A nanobody against nucleoid-associated protein BUCNMO_363

The starting design was a 123-residue nanobody that set all three CDR loops against a largely helical, acidic face of the nucleoid-associated protein BUCNMO_363. All structures here were computed, and each effect reflects a prediction model's assessment of the interface rather than a measurement.

Target: MFTKDKINNLMQQAQQMQDKMSQLQEEMAKIEVTGESGAGLVKVTINGIHNCKRVEIDQTLLEDDKEIIEDLATAAFNDAARRIAEEQKKRMSMLSTNTQIPTGFNFPFNF

Starting nanobody: DVQLVESGGGLVQPGGSLRLSCAASGFTSSRGFMGWFRQAPGKEREFIGAIYVSKGREFYAVSEWGRFTISRDNSKNTLYLQMNSLRPEDTAVYYCAAVPFPAGESDSSWDYWGQGTLVTVSS

Here is the predicted structure of the unmutated complex.
């Protein structure tokens, strides 16, 4: 049987965690990363909620085969996605350091 | 099984040249890249350049403009890195890498790695 104080403490911790997760999502939406491929000949910029902001293809690539351009664009997007995932992991780590998170509780962030 | 084995590293004087080799076995991909990375002491591994295997298209990091050339001998399944005008700052362990699908410049995006060959540029 839990006391009223223990129940209130658990509810307060849950609310604090929800507030920090909401703040994290707002911060992620403001973060932009640029993925690159072909040594910078293709660049893809996305934000932390996966909106693509810009695709840049170097003029010299327009003389290359279509398949090369398509594969480099794929690589640049995947590089950007990896960078966002790394940023999210870093920020989740900072959240865990400052907050006690119950063992076995999983947050539903996907990238 | 994919295996990459680098060779050709050693001690070279500033201004000198060196050619690295990477013997590849078991790697077959029509959309893959093979490339070179290096890691200087205390630094992160950095991209030098790559070749799109099926088309032979080469890509180089801007910092290596004109000094390094990547080539591949398909008959020997061997990747080369020709390094000219070497500087003490080029001292590093040089890695051959391969990936079966197009990848960016980050080393975490590449699947297969050699053990590396040390290049020392010093008087």

Numbering runs sequentially along each chain, with no antibody scheme applied. In CDR1, R31 formed a salt bridge with target D71, and F33 lay against target L72. CDR2 placed Y52 on target I68 and D71, paired K55 with target D65 and E67 and R57 with target D64, and rested F59 on target G38, L41 and L72. In CDR3, P102 met target D71 and A75, E105 hydrogen-bonded to the backbone of target A39 while sitting near target E36, and S108 hydrogen-bonded to target R82. Each mutant was made from and compared with the reference, the best design up to that point.

Mutant 1. R57L, in CDR2, gave a large predicted loss. The arginine had lain along target D64 and I68 and formed a salt bridge with D64; with leucine, the model could not place the nanobody reliably. Leucine is shorter and uncharged, so a hydrophobic side chain alone was probably insufficient here.

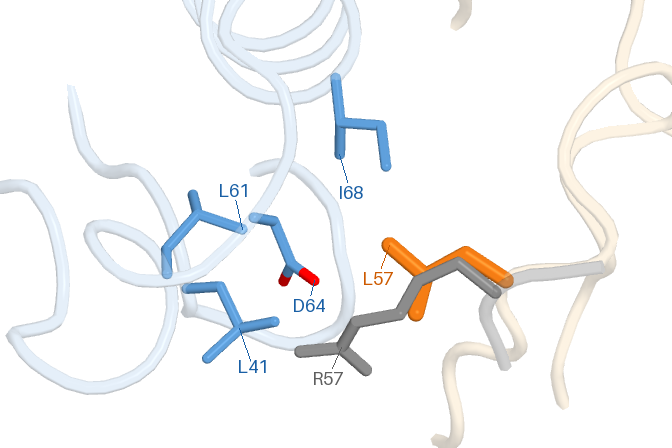
R57L, with the old side chain in gray, the new one in orange, and target L41, L61, D64 and I68 in blue. The close-ups each come from a single predicted structure, whose polar contacts are dashed; the text counts only contacts that most of the models share.

Mutant 2. S108G, in CDR3, was predicted to be neutral. Removing the hydroxyl cost the hydrogen bond to target R82, which glycine only grazed. That bond appeared to contribute little, and the starting design remained the reference.

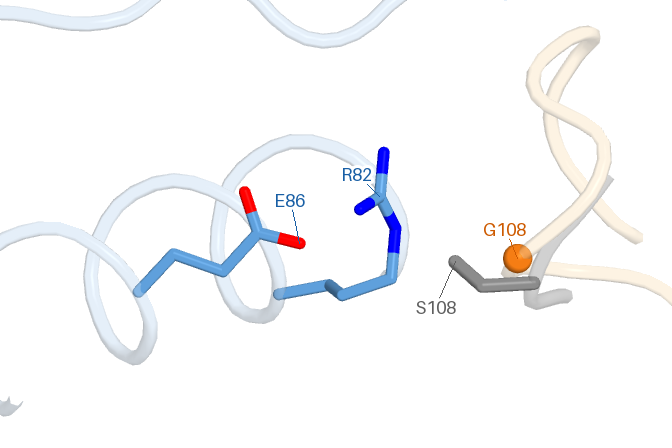
S108G beside target R82 and E86.

Mutant 3. F33E, in CDR1, was predicted to be beneficial and was carried forward. The ring had rested on target L72, which the glutamate hardly reached. Elsewhere, binder F101 settled onto target D71 and T74, while K55 lost its salt bridge to target E67 and E105 its bond to the backbone of target A39. The benefit may have come indirectly from the seating of CDR3, since the glutamate's own contacts did not account for it.

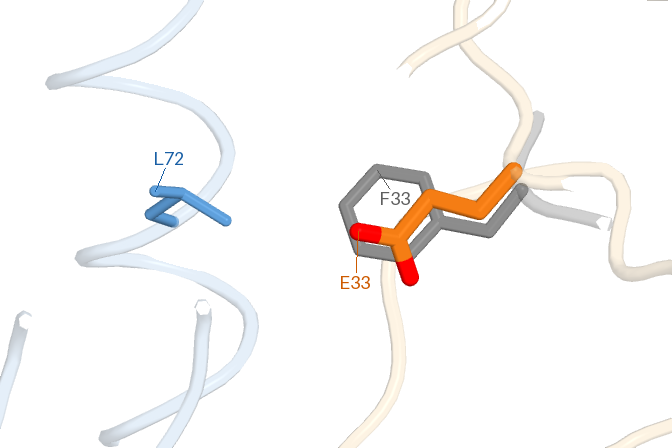
F33E with target L72.

Mutant 4. R57K was predicted to be harmless, with no advantage, so arginine stayed. Lysine preserved the salt bridge to target D64 and the contact with I68, although the pose shifted. Binder Y52 left target I68 and its hydrogen bonds to E67 and D71 for a contact with L72, while binder R31 paired with target E70 and binder S54 bonded to target D71. A long, positively charged side chain seemed to be the requirement at position 57.

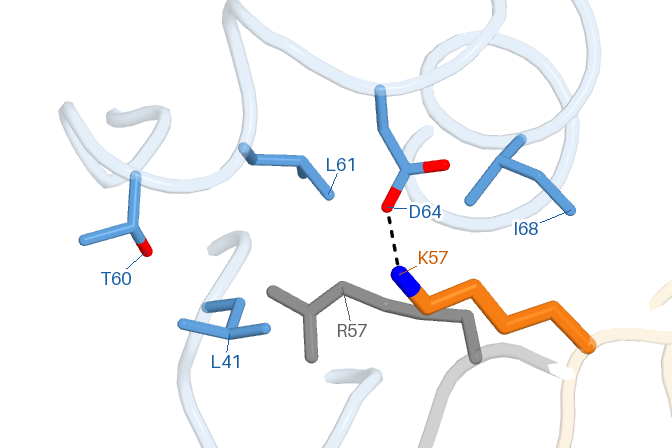
R57K among target L41, T60, L61, D64 and I68.

Mutant 5. Y52E, in CDR2, made the nanobody far less likely to bind, by the model. In the reference, the tyrosine lay across target E67, I68 and D71 and hydrogen-bonded to both acids. The mutant had no dependable binding mode, plausibly because it removed the ring and pointed a negative charge at those carboxylates.

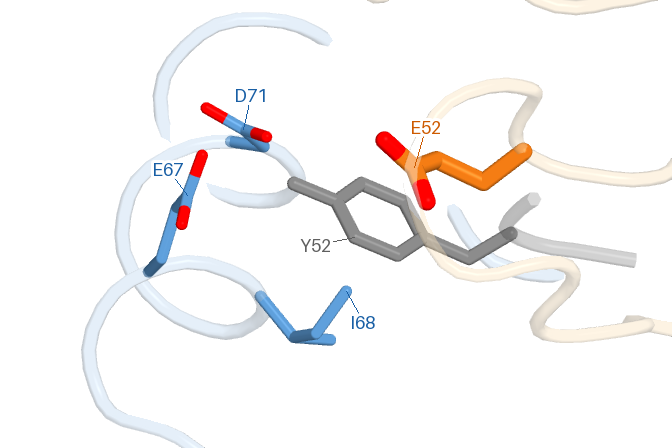
Y52E facing target E67, I68 and D71.

Mutant 6. R57M was predicted to be strongly deleterious. Where arginine had engaged target D64 and I68, methionine yielded no convincing complex. It is long and flexible but cannot form a salt bridge, so alongside the leucine and lysine results it pointed to charge as the deciding property.

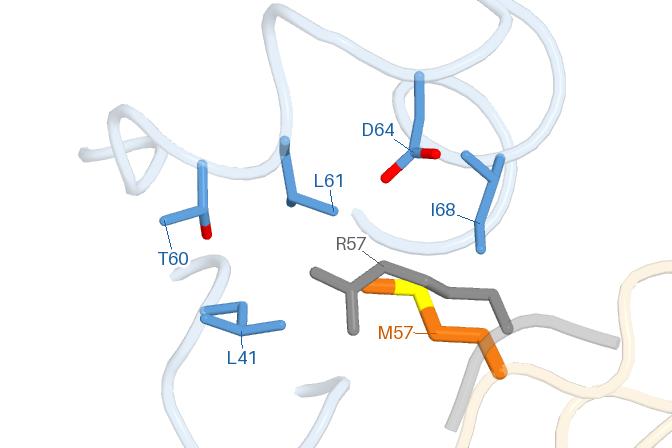
R57M near target L41, T60, L61, D64 and I68.

Mutant 7. G104S, in CDR3, brought a predicted gain and joined F33E in the reference. Glycine had only brushed target E36, whereas serine sat against target D79 and hydrogen-bonded to it. Binder E105 also came to rest on target A39, and binder S109 bonded to target R82. A small hydroxyl donor probably suited this spot by reaching a carboxylate with little added bulk.

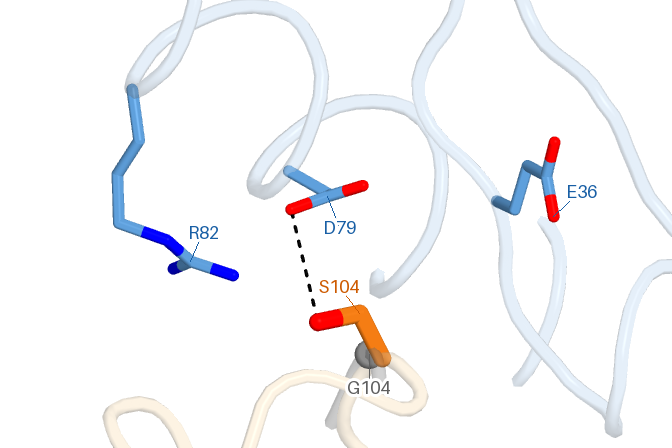
G104S with target E36, D79 and R82.

Mutant 8. Y52H was expected to hurt. Histidine kept the contact with target I68 and the hydrogen bond to D71, but neither bonded to E67 nor lay against D71. Binder K55 regained its salt bridge to target E67, and P102 slipped off target L72. The smaller ring apparently did only part of the tyrosine's work, though it fared better than glutamate.

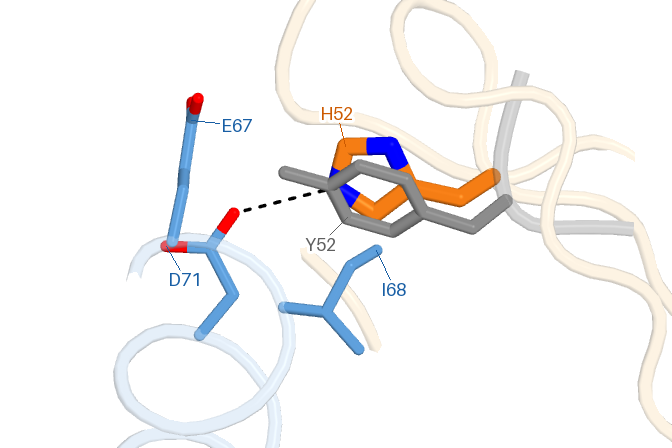
Y52H beside target E67, I68 and D71.

Mutant 9. E105D, in CDR3, made no appreciable difference to the prediction and was not kept. Glutamate had touched target A39 while holding its charge close to that of target E36; aspartate made no lasting contact. Losing a useful contact and an unfavorable one together may have cancelled out.

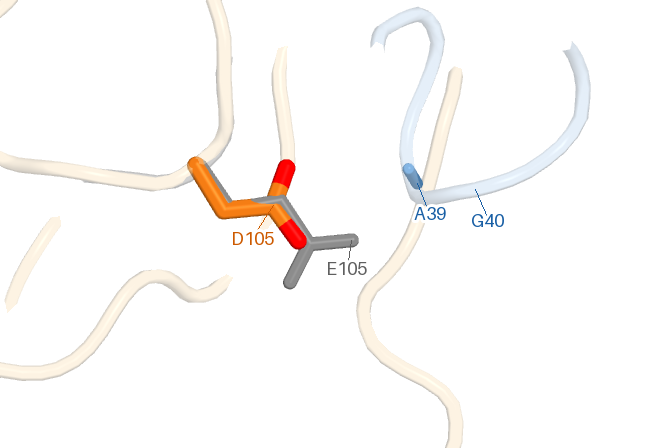
E105D near target A39 and G40.

Mutant 10. F101S, in CDR3, produced a predicted loss. The phenyl ring had covered target D71 and T74, whereas serine found no stable partner, and neighboring P102 lost touch with target L72. Serine was presumably too small to cover this stretch of helix.

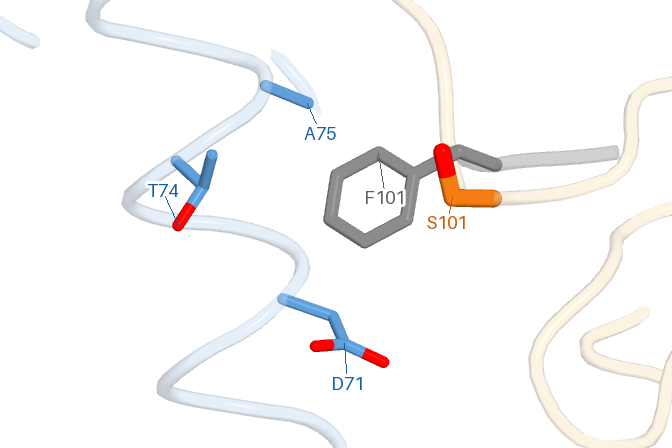
F101S with target D71, T74 and A75.

Mutant 11. A103F, also in CDR3, was predicted to be very harmful. Alanine had made only glancing contact with target S37, G38 and A75, and phenylalanine merely skimmed S37 and A75. Binder P102 again came away from target L72. The loop may have had trouble accommodating a large ring, but these small contact changes did not explain the size of the effect.

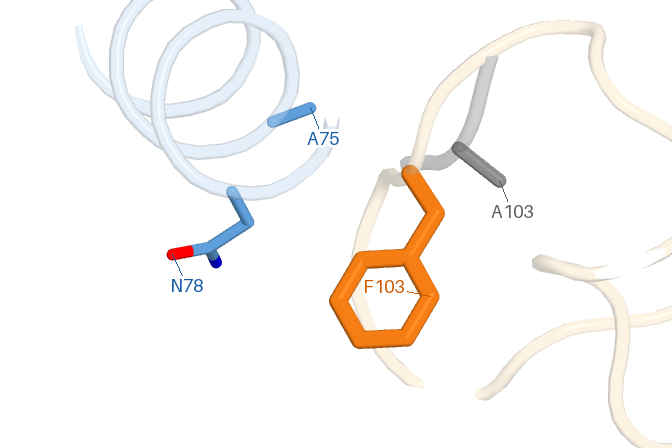
A103F next to target A75 and N78.

Mutant 12. F59L, in CDR2, left the nanobody less likely to bind, by the model. Phenylalanine had spanned target G38, L41 and L72, while leucine reached only G38. Binder R57 gained a hydrogen bond to target T60, but K55 lifted off target I68. This hydrophobic patch seemed to need the reach and breadth of the ring.

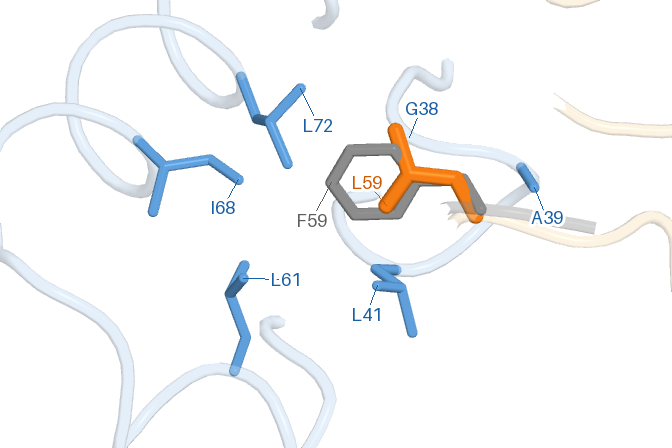
F59L among target G38, A39, L41, L61, I68 and L72.

Mutant 13. F101Y caused a large predicted loss. Tyrosine did not hold the phenylalanine's place on target D71 and T74. The bonds from binder Y52 to target E67 and from binder S109 to target R82 disappeared, as did the contact of P102 with target L72. The added hydroxyl may not have fitted where the ring sat, which could explain why this was costlier than serine.

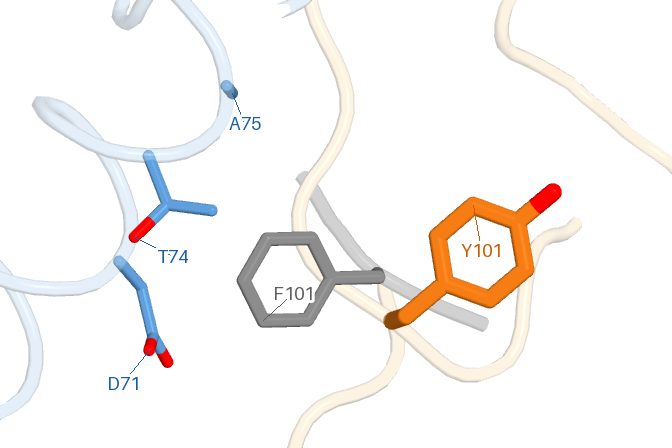
F101Y beside target D71, T74 and A75.

Mutant 14. E33A was predicted to be severely deleterious. Glutamate had scarcely touched target L72, and alanine had no persistent contact. Binder Y52 moved from target I68 to L72 and lost its bonds to E67 and D71, while binder S54 bonded to target D71 and P102 reached target T74. Glutamate may have helped position neighboring loops, so its earlier benefit was probably more than removal of a ring. However, Y52 moved similarly in R57K without penalty, leaving the loss partly unexplained.

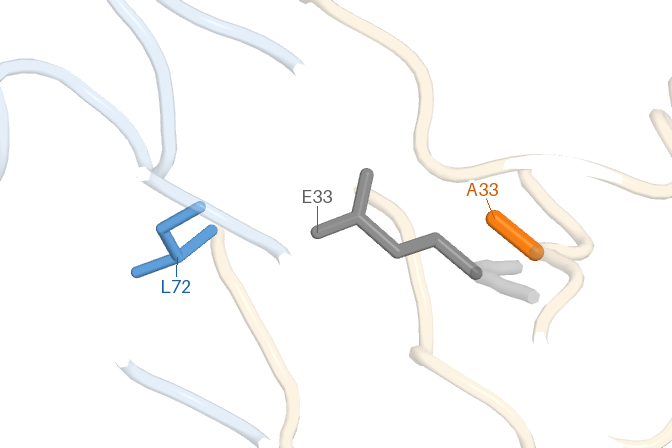
E33A with target L72.

Mutant 15. F59N was expected to hurt badly. With the ring gone from target G38, L41 and L72, the model found no trustworthy placement. A small polar amide is a poor partner for leucines, and the order of phenylalanine, leucine, then asparagine suggested that both size and hydrophobicity counted.

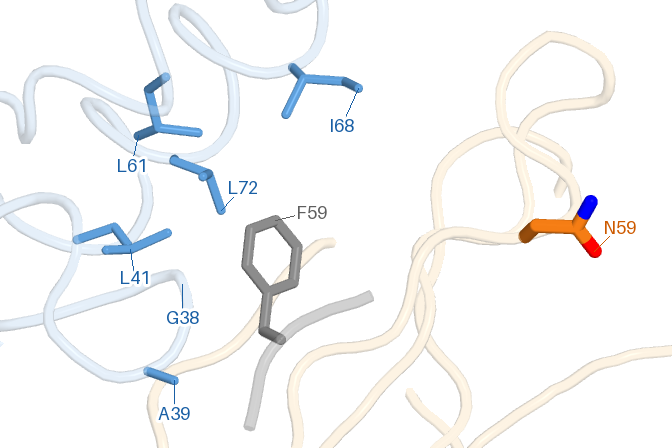
F59N laid onto the earlier design's pose, with target G38, A39, L41, L61, I68 and L72.

Mutant 16. K55Y, in CDR2, was predicted to be harmful. Tyrosine kept the lysine's contacts with target D65 and I68, added one with D64, and hydrogen-bonded to D64 and the D65 backbone, but gave up the D65 salt bridge. Binder Y52 lost its bond to target E67 and its packing on D71, and R57 no longer lay against target D64. The new contacts apparently could not repay the lost charge and disturbed neighbors.

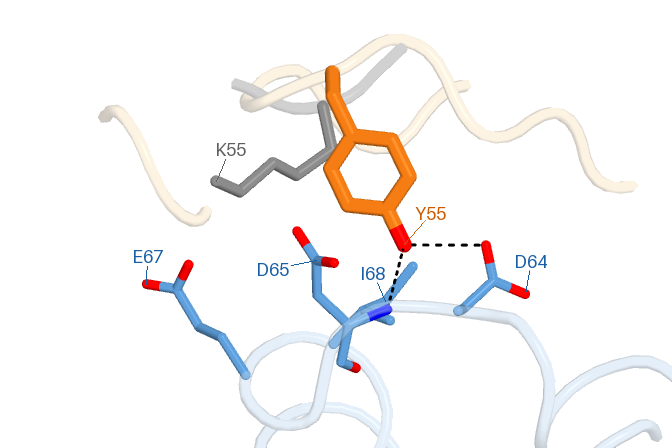
K55Y facing target D64, D65, E67 and I68.

Mutant 17. E105S was predicted to be helpful and became the reference, with F33E and G104S retained. The glutamate had touched target A39 but sat close to the like-charged E36. Serine instead hydrogen-bonded to target E36 through both backbone and hydroxyl, and binder S104 closed onto the same residue, although S109 let go of target R82. Since aspartate had been neutral, the gain plausibly came from replacing an acid with a hydrogen-bond donor.

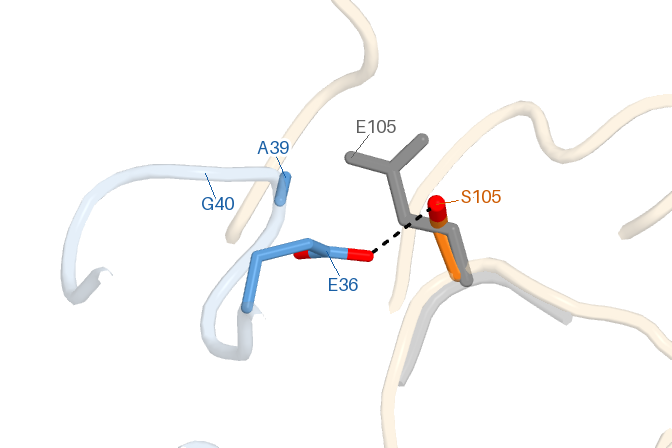
E105S with target E36, A39 and G40.

Mutant 18. P102A, in CDR3, led to a predicted loss. Alanine touched target D71 and L72 just as proline had, while binder R31 gained contact with target E67 and binder S104 and S108 bonded to target R82. The contacts offered no explanation; proline's restriction of the backbone may have helped shape the loop.

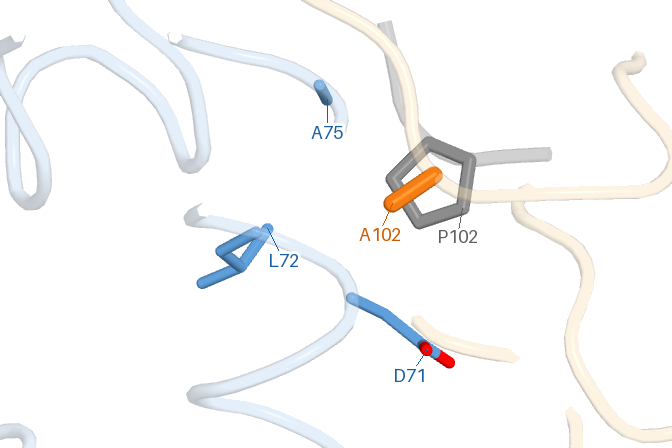
P102A against target D71, L72 and A75.

Mutant 19. K55R was predicted to be neutral, and lysine stayed. Arginine kept the salt bridge to target D65 and the contact with I68, trading close packing on D65 for a salt bridge to E67. Binder S109 also recovered its bond to target R82. Either positive side chain seemed adequate, with no evident reward for the extra pairing.

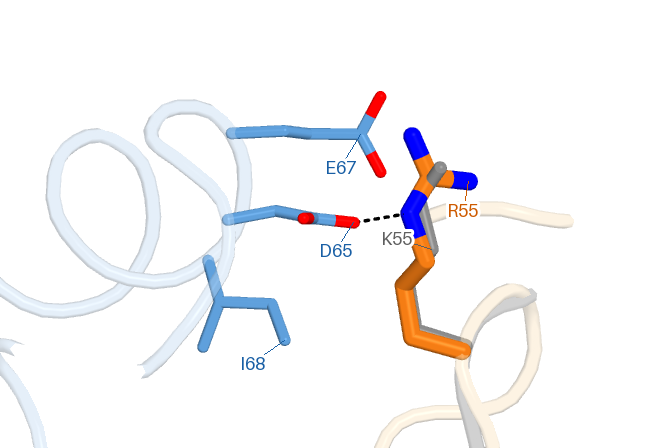
K55R near target D65, E67 and I68.

The best design was mutant 17, F33E+G104S+E105S relative to the start. By the model it was far more likely to bind than the starting nanobody, and its interface was predicted with moderate confidence.

Final nanobody: DVQLVESGGGLVQPGGSLRLSCAASGFTSSRGEMGWFRQAPGKEREFIGAIYVSKGREFYAVSEWGRFTISRDNSKNTLYLQMNSLRPEDTAVYYCAAVPFPASSSDSSWDYWGQGTLVTVSS

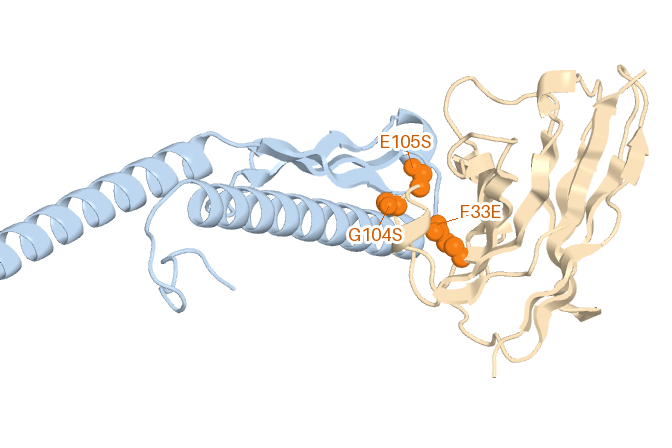
The final complex, with the target in pale blue, the binder in pale orange and the side chains of F33E+G104S+E105S as orange spheres.

The predictions favored a binder that met this target's acids with positive charges and hydrogen-bond donors while covering the hydrophobic surface between them. CDR2 carried much of that interface. It called for arginine or lysine at 57 and 55, opposite target D64 and D65, tyrosine at 52 across target E67, I68 and D71, and phenylalanine at 59 on target G38, L41 and L72. Binder R31 paired with target D71 and framework F47 rested on target A39, but neither was varied.

In CDR3, the model preferred phenylalanine at 101 and proline at 102 against the target helix, a small alanine at 103, and serines at 104 and 105 for target D79 and E36. The side chain of binder S108 appeared dispensable, whereas glutamate was the best residue tried at binder position 33 despite barely reaching the target. The predictions argued most strongly against an uncharged residue at 57, an acid at 52, a small polar residue at 59, tyrosine at 101, a bulky ring at 103 and alanine at 33.